# Designing an antibody against a DUF721 protein

A phenylalanine stands out on one helix of this target, a flat, oily ring in a neighborhood that mixes hydrophobic and charged side chains. It belongs to a DUF721 domain-containing protein from a Verrucomicrobiota bacterium, and the binder is an antibody Fv, a pair of heavy and light variable domains.

Target sequence: MRLGLREGLHESEVIEAWSKIVGEFIAAHFAPVALREGILYVRVLQPALHYELEQISKIEILRKPKQRFGTKTIRDVRFRVG

Starting Fv: VH: QVQLVQSGAEVKKPGASVKVSCKASGYTFTDYYMHWVRQAPGQGLEWMGYIDLDDGETKYHQNFKDRVTMTRDTSISTAYMELSRLRSDDTAVYYCARTNGTGVWDPAFAYWGQGTTVTVSS VL: DIVMSQSPSSLSASVGDRVTITCKSSQSVTYRGFGESFLAWYQQKPGKSPKLLIYWASTLQSGVPDRFSGSGSGTDFTLTISSLQPEDFATYYCQQGVSGSTFGQGTKLEIK

This is the structural model for those sequences.
């Protein structure tokens, strides 16, 4: 049995249902890239992310995915520019 | 086919309480906030507050904070608004409304219940 | 509360007219660093629930005719109906969603 099968299913579900999970506003500004070892990698779609907005956005981006998949499955988010 | 179906009209005396229900269908109930908005006869729309249907967290407008309680029963996909110590100026149509998305940054009300008329005779 | 002030309070217009309704907020309804204003417009006909027309100041809700449009930013916003139809008789409300929610007092549109 592959150890990463359950994480791969959660990654696929997050990517395919992104806007329904996080809402239309977040989906217009951020795109999911990968889920690796509990870290959700998210691409920033706007030109720059101010530090204050980064912290507020991190909290809101994580809220529904943590509720849906559990805090052990998704525990943090990291931003990628470009 | 999102639907919000509210309980029927109520007639109350001053000092009583009213509890309005809002049964949701056609979507995952706990993914969204539910808002309550009222409209007195011939008047505009007045926001009362919201409940996060997942964890039950509420925020109430200051004008209602000491008299309103918003709750939900997730097993029957139903939200409730209870207003206590009713006054004649609480006579209004009460609406439940669902947001256009699941996040705090999606605050527009895309779906509305049909409204519940509450009449407080004094 | 963020106060939402609509103008005019009422107006009469003819089928085919271009109609504008304005909404002013007492504070900015935009989060800094994002371009969208959290401003929505609703149509309400007598005895009916409000219907969402526009959100994020200028985004048209699905199923709403494209004669409706929204514009503005910061504190000043406009709803435009480009060619008024008989079914557009209604009261129109703006709404901010940045801090709780607040509605404008409404604009009653009568069709001659």
């Amino acid at each position: 049995m592959r150890l990463g099968l359950r994480e791969g299913l959660h990654e696929s579900e997050v990517i395919e249902a992104w806007s329904k999970i996080v809402g239309e506003f977040i989906a217009a500004h951020f795109a999911p890239v990968a889920l690796r070892e509990g870290i959700l990698y998210v691409r920033v779609l706007q030109p720059a992310l101010h530090y204050e907005l980064e912290q507020i956005s991190k909290i809101e981006i994580l809220r529904k995915p943590k509720q849906r998949f559990g805090t052990k499955t998704i525990r943090d988010v990291r931003f990628r520019v470009g | 086919q999102v639907q919000l179906v509210q309980s029927g009209a109520e007639v109350k005396k001053p000092g009583a309480s009213v509890k309005v229900s809002c049964k949701a269908s056609g979507y995952t109930f706990t993914d969204y906030y539910m808002h309550w908005v009222r409209q007195a006869p011939g008047q505009g729309l007045e926001w009362m507050g919201y409940i996060d249907l997942d964890d039950g967290e509420t925020k109430y407008h200051q004008n209602f904070k000491d008299r309103v309680t918003m709750t939900r029963d997730t097993s029957i996909s139903t939200a409730y608004m209870e207003l206590s110590r009713l006054r004649s100026d609480d006579t209004a149509v009460y609406y439940c409304a669902r947001t256009n998305g699941t996040g705090v940054w999606d605050p527009a009300f895309a779906y509305w219940g049909q409204g519940t008329t509450v009449t407080v005779s004094s | 509360d963020i106060v939402m002030s609509q103008s005019p309070s009422s107006l009469s217009a003819s089928v085919g007219d271009r109609v504008t309704i304005t909404c002013k907020s007492s504070q900015s309804v935009t989060y800094r660093g994002f371009g969208e204003s959290f401003l929505a417009w609703y149509q309400q006909k007598p005895g009916k629930s409000p219907k969402l027309l526009i959100y994020w100041a200028s985004t048209l809700q699905s199923g709403v005719p494209d004669r409706f449009s929204g514009s503005g930013s910061g504190t000043d916003f406009t709803l435009t109906i480009s060619s008024l139809q008989p079914e557009d008789f209604a009261t129109y409300y703006c709404q901010q969603g940045v801090s709780g929610s607040t509605f404008g007092q409404g604009t009653k549109l009568e069709i001659k």

Nothing here is measured in a lab: both the structures and the verdicts on each change are computer predictions. Antibody residues carry H: for heavy or L: for light, while target residues have no prefix. Numbering runs sequentially along each chain and follows no antibody scheme.

Each candidate is made from, and compared with, the best design so far, called the template. The first template is the starting Fv, which cannot be placed on the target with any confidence.

## Candidate 1: H:T102V and L:G33L

Pairing H:T102V with L:G33L is predicted to be harmful. Valine replaces a hydroxyl with a methyl in the CDR-H3 loop, while leucine adds bulk at a flexible CDR-L1 glycine. Neither design docks reliably, so contacts cannot explain the decline.

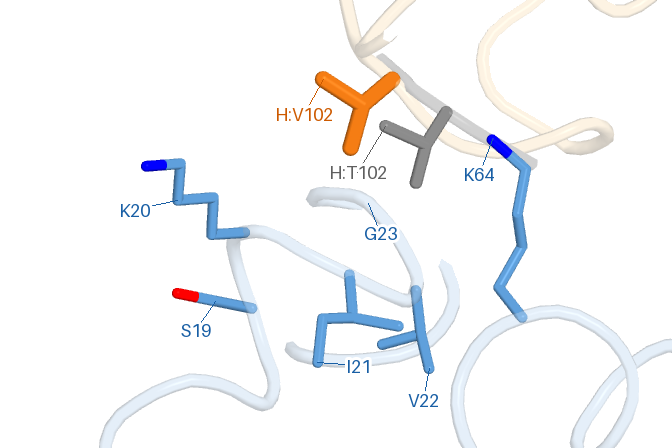
H:T102V, with the old side chain in gray, the new one in orange, and target residues including K20 and K64 in blue. The close-ups each come from a single predicted structure, whose polar contacts are dashed; the text counts only contacts that most of the models share.

## Candidate 2: H:Y33F and L:F34L

With H:Y33F and L:F34L, the modelled interaction gets weaker. CDR-H1 loses a hydroxyl that can form hydrogen bonds, and CDR-L1 trades an aromatic ring for a smaller, branched side chain. The pose remains uncertain, and either loss could be responsible.

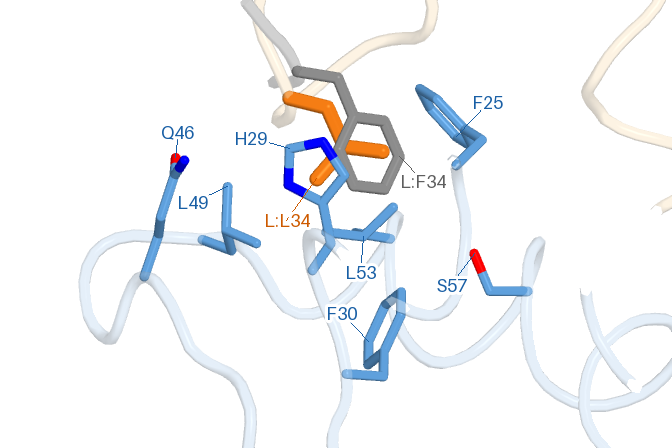
L:F34L, shown with target residues including F25, H29 and Q46.

## Candidate 3: H:T102Q and L:E36G

H:T102Q plus L:E36G also weakens the modelled interaction. Glutamine gives CDR-H3 a longer polar arm, while glycine removes a negative charge from CDR-L1 and frees its backbone. There are no dependable contacts to interpret.

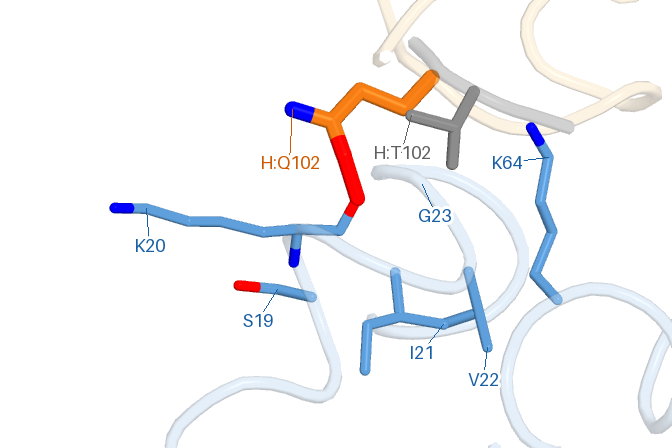
H:T102Q beside the target's S19 to G23 stretch and K64.

## Candidate 4: H:Y33D and H:D106Y

The combination of H:Y33D and H:D106Y is predicted to do harm. In effect, an aromatic ring and a negative charge trade places between CDR-H1 and CDR-H3. The Fv still finds no settled position.

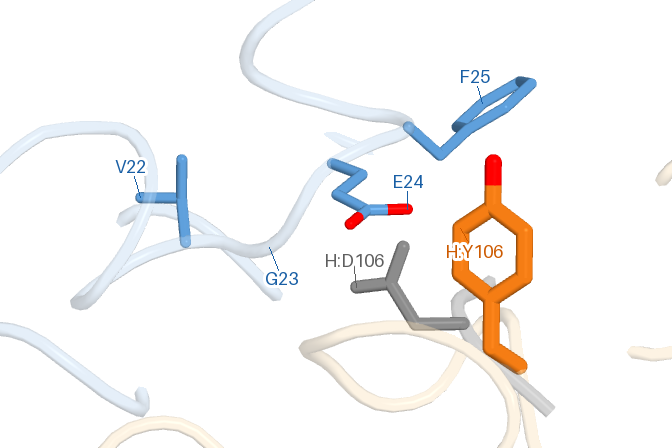
H:D106Y with target residues V22, G23, E24 and F25.

## Candidate 5: H:T102I and L:F34Y

Predicted binding drops with H:T102I and L:F34Y. Isoleucine keeps threonine's branching in CDR-H3 but is larger and nonpolar, while tyrosine adds a hydroxyl to the CDR-L1 ring. Without a trustworthy pose, the cause stays open.

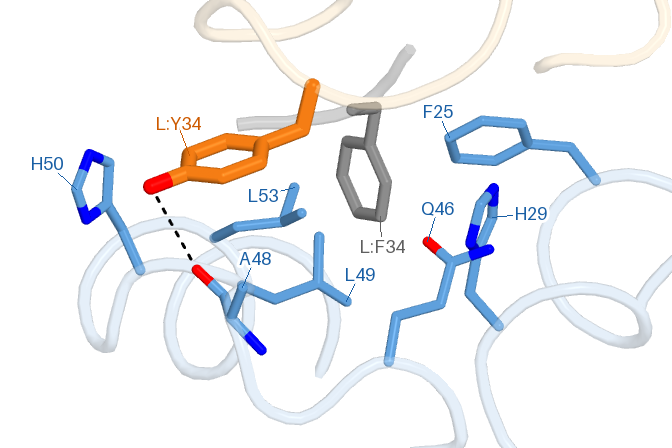
L:F34Y among target residues including F25, H29, Q46 and L49.

## Candidate 6: H:V104K and H:W105V

The neighboring mutations H:V104K and H:W105V leave the modelled interaction weaker. One puts a charge in place of a hydrophobic side chain, and the other removes a large ring system. CDR-H3 may need that nonpolar surface, though this is an inference from chemistry alone.

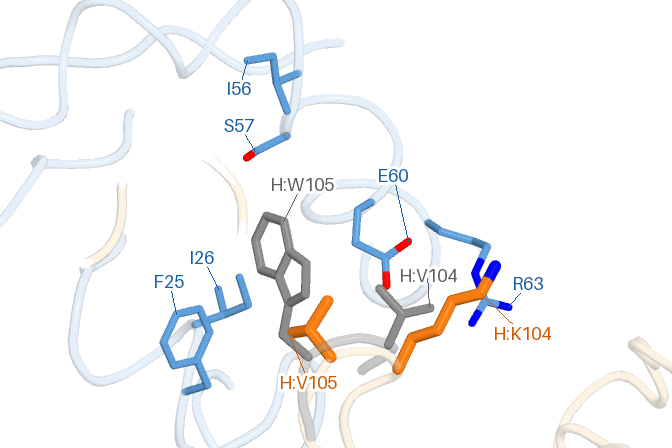
H:V104K and H:W105V, with target residues including F25, I56 and E60.

## Candidate 7: H:G103N

On its own, H:G103N is predicted to be harmful. Glycine allows tight turns and takes up little room, so asparagine may strain or crowd CDR-H3. The docking is too uncertain to confirm this.

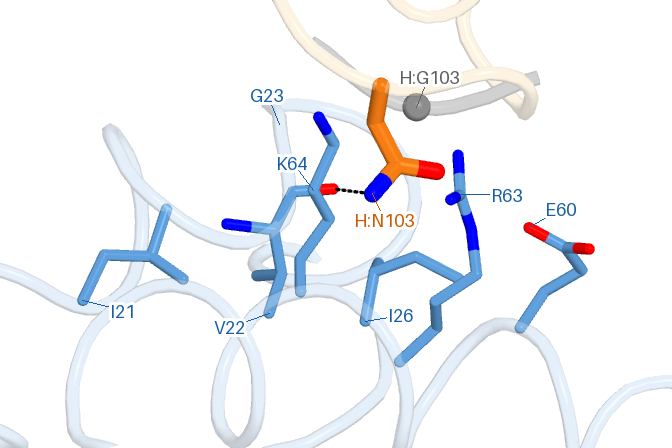
H:G103N and target residues including V22, I26, E60 and K64.

## Candidate 8: H:T102S and H:D106Y

The modelled interaction weakens when H:T102S joins H:D106Y. Within CDR-H3, serine keeps a hydroxyl but drops a methyl, and tyrosine replaces a small acid. H:D106Y has now appeared in two losing pairs, although neither isolates it or yields usable contacts.

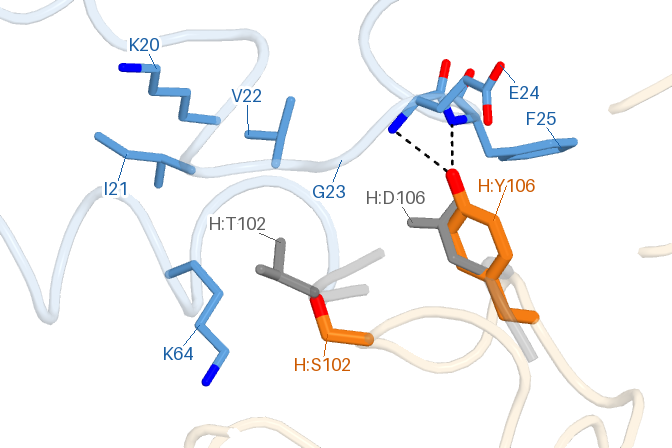
H:T102S and H:D106Y alongside the target's K20 to F25 stretch and K64.

## Candidate 9: L:E36G

L:E36G alone is harmful in the prediction, so it does not need its partner from candidate 3 to do damage. The cost could come from the missing glutamate side chain or from a floppier CDR-L1.

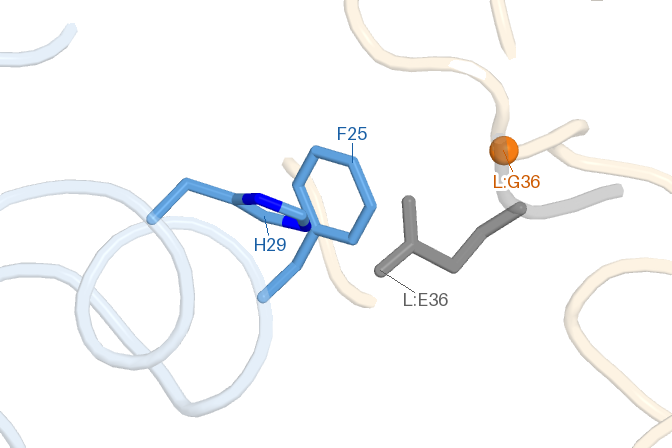
L:E36G with target residues F25 and H29.

## Candidate 10: L:E36V

L:E36V likewise makes the modelled interaction weaker. Valine restricts the backbone where glycine loosens it, so extra flexibility cannot explain both results. Losing glutamate's charge or polar reach is the simpler inference, though no reliable pose yet shows a partner for it.

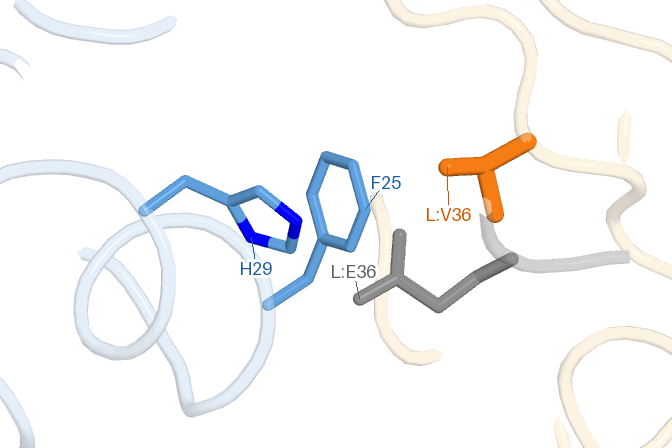
L:E36V next to the target's F25 and H29.

## Candidate 11: L:F34Y and L:Y55K

Together, L:F34Y and L:Y55K are predicted to be harmless, leaving things about level. CDR-L1 gains a hydroxyl, and a framework aromatic becomes a positive charge. The effects could be small or could cancel. The pose is still unresolved, and neither mutation is kept.

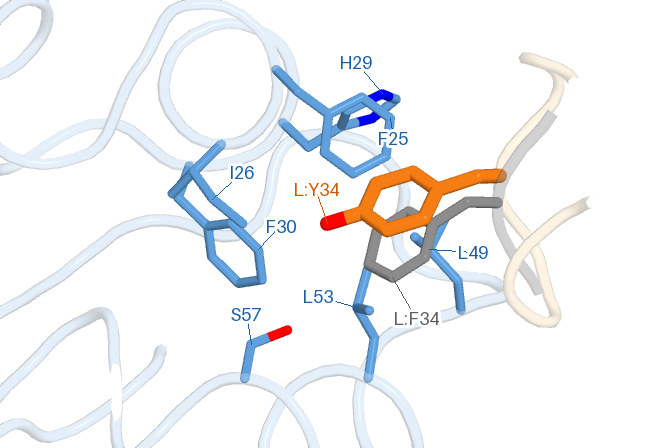
L:F34Y with target residues including F25, H29, F30 and L53.

## Candidate 12: H:Y33Q and H:V104N

H:Y33Q with H:V104N lowers predicted binding. Polar amides replace a ring in CDR-H1 and a hydrophobic branch in CDR-H3. Earlier pairs touching either position also lose ground, hinting that the original residues are useful without proving it for either.

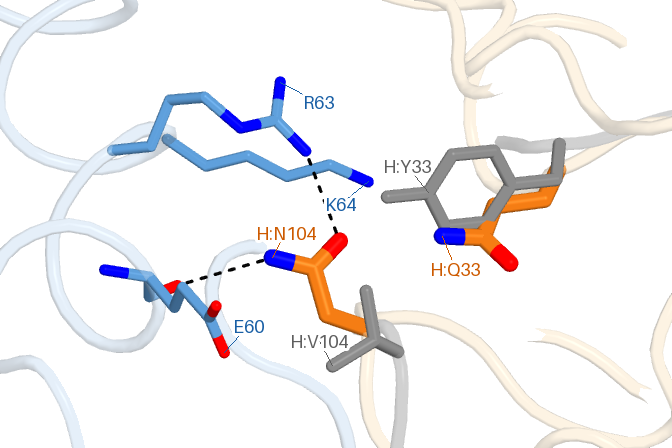
H:Y33Q and H:V104N beside target residues E60, R63 and K64.

## Candidate 13: H:D106R

The charge reversal H:D106R is predicted to be harmful. No credible pose shows why, but every candidate replacing this CDR-H3 aspartate has fared worse. Its small size or negative charge may suit the loop better than arginine or tyrosine does.

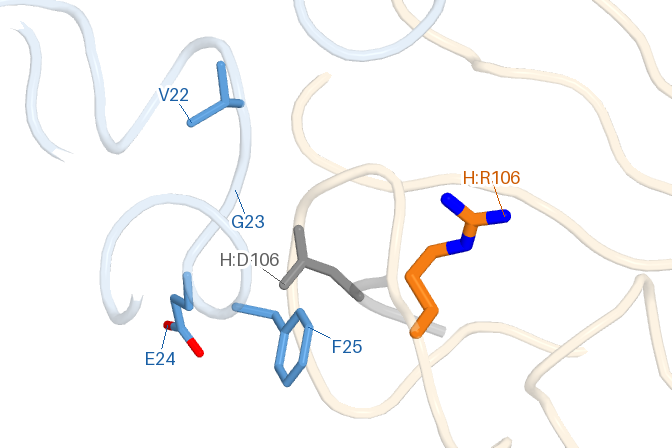
H:D106R and the target's V22 to F25 segment.

## Candidate 14: L:F34L

Tested alone, L:F34L weakens the modelled interaction. Leucine is still hydrophobic, which suggests that the ring's size or flatness matters in CDR-L1, though there are no firm contacts to check. The starting Fv remains the template.

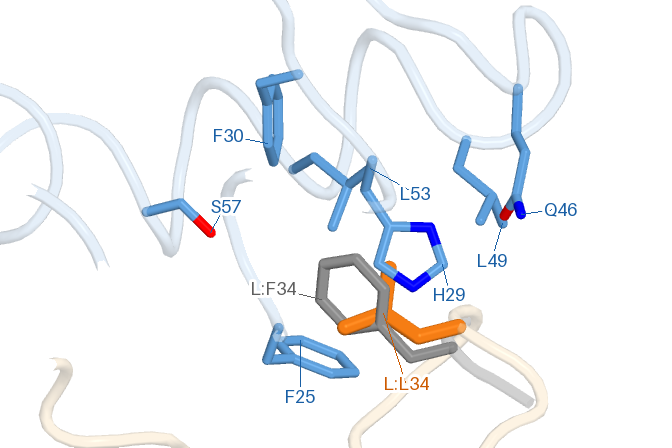
L:F34L amid target residues including F25, H29, F30 and L49.

## Candidate 15: H:N100R

H:N100R is predicted to be helpful. With asparagine at this CDR-H3 position, the Fv has no dependable placement. With arginine it takes up a defined pose, and H:R100 forms a salt bridge to the target's E24.

Asparagine is short and neutral, whereas arginine carries a positive charge on a long arm, well suited to reaching a glutamate on a helix. That pairing plausibly anchors the loop next to F25. This candidate becomes the template.

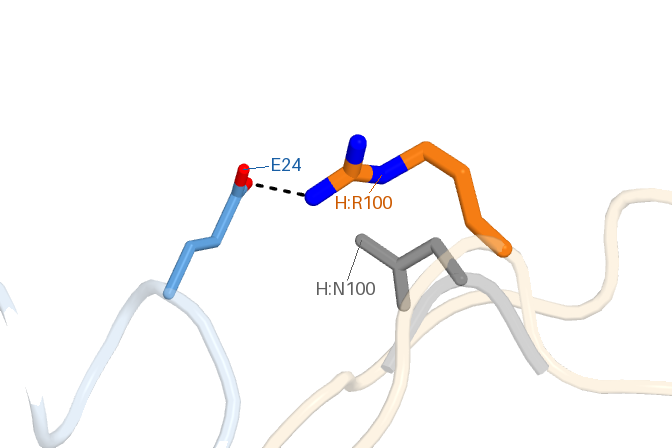
H:N100R with target residue E24.

## Candidate 16: H:R100K and L:R32P

Under H:R100K and L:R32P, the modelled interaction gets weaker and the pose becomes uncertain again. Both mutations alter salt-bridging residues in the template: H:R100 pairs with E24, while L:R32 in CDR-L1 lies against E52 and pairs with its charge.

Lysine stays positive but lacks arginine's broad hydrogen-bonding tip. Proline removes the charge altogether and constrains the backbone. Either could be to blame, and the template keeps both arginines.

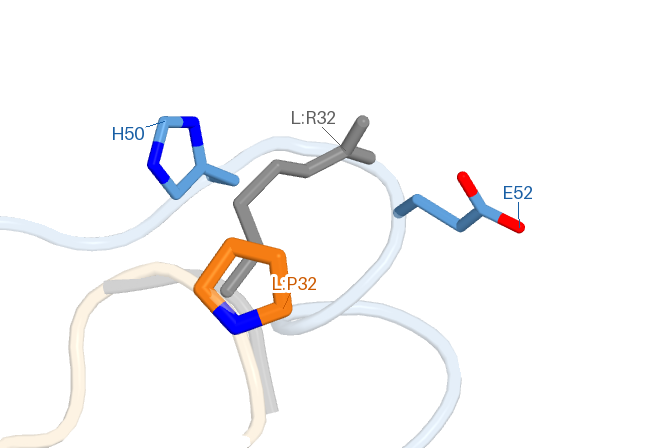
L:R32P with target residues H50 and E52.

## Candidate 17: H:E57L and L:Y31T

H:E57L and L:Y31T make the modelled interaction much stronger. In CDR-H2, leucine rests against R63 as the glutamate did, perhaps suiting the nonpolar stem of that arginine. In CDR-L1, the tyrosine had no consistent target contact, while the smaller threonine sits against F25.

The whole pose also shifts. H:Y33 now touches E60 and hydrogen-bonds to it. There are apparent costs: the acidic H:D52 comes close to the like-charged E60, L:F34 leaves F25 and F30, and L:W56 no longer packs against E24.

Trimming the tyrosine may let the Fv settle into a better overall fit, but the two mutations' contributions cannot be separated. Both join H:N100R in the template.

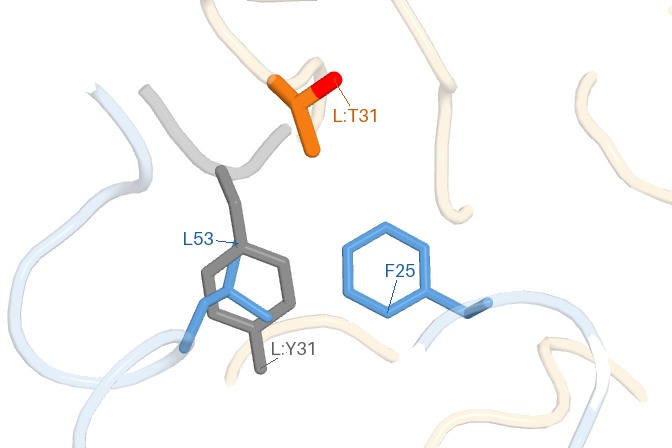
L:Y31T with target residues F25 and L53, the old binder superimposed on the new pose.

## Candidate 18: H:W105Y and L:V98M

Adding H:W105Y and L:V98M is predicted to help. In CDR-H3, tryptophan lies against F25, I26, L53 and I56 and hydrogen-bonds to S57. Tyrosine keeps the packing with F25, L53 and I56 but gives up I26 and S57. In CDR-L3, methionine meets L53, just as valine does.

These contacts do not explain the gain. A smaller ring and a longer, more flexible hydrophobic side chain may fit this patch more comfortably, though neither is tested alone. Both mutations are kept.

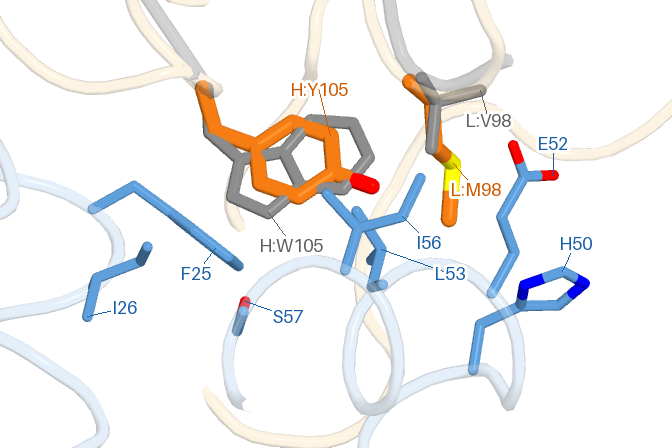
H:W105Y and L:V98M with target residues including F25, L53, I56 and S57.

## The resulting design

Candidate 18 is the best overall, carrying H:E57L, H:N100R, H:W105Y, L:Y31T and L:V98M. Its modelled interaction is far stronger than that of the starting Fv, and its interface is predicted with confidence.

Final Fv: VH: QVQLVQSGAEVKKPGASVKVSCKASGYTFTDYYMHWVRQAPGQGLEWMGYIDLDDGLTKYHQNFKDRVTMTRDTSISTAYMELSRLRSDDTAVYYCARTRGTGVYDPAFAYWGQGTTVTVSS VL: DIVMSQSPSSLSASVGDRVTITCKSSQSVTTRGFGESFLAWYQQKPGKSPKLLIYWASTLQSGVPDRFSGSGSGTDFTLTISSLQPEDFATYYCQQGMSGSTFGQGTKLEIK

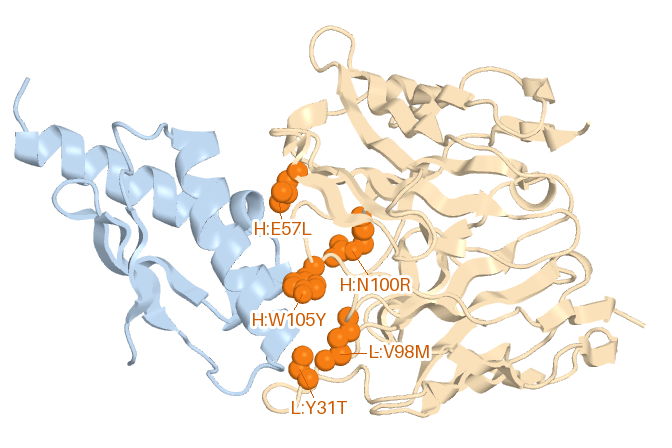
The whole final complex, with the target in pale blue, the binder in pale orange, and side chains that differ from the start as orange spheres.

## What this target wants from a binder

The predictions favor a long, positive side chain opposite E24. Arginine at H:100 is the clearest lesson, since it is the only improvement made by a single mutation. L:W56 adds a hydrogen bond to the same glutamate.

They also favor aromatic and hydrophobic cover over F25, L53 and I56, supplied by H:Y105, H:V104, L:F38 and L:M98, with the small L:T31 against F25. Bigger is not always better here, as both successful pairs shrink an aromatic residue.

Around that patch, the favored design offers complementary polar groups. H:Y33 and the backbone of H:V104 hydrogen-bond to E60. The acids H:D52 and H:D55 pair with R63, which also touches H:L57, and H:D52 reaches K64 too, perhaps offsetting its closeness to E60. H:D31 pairs with K20, whose backbone hydrogen-bonds to H:T102. E52 takes a salt bridge from H:K59 and a hydrogen bond from L:S99.

The clearest things to avoid are those predicted to hurt on their own in the starting Fv: leucine at L:34, glycine or valine at L:36, asparagine at H:103 and arginine at H:106. The final pose suggests a reason for the light-chain cases, since L:F34 rests on H29 and Q46, and L:E36 touches F25 and hydrogen-bonds to H29. Replacements for H:Y33, H:T102 and H:V104 are tried only in pairs, so the evidence is less direct, but the predictions favor keeping those residues too.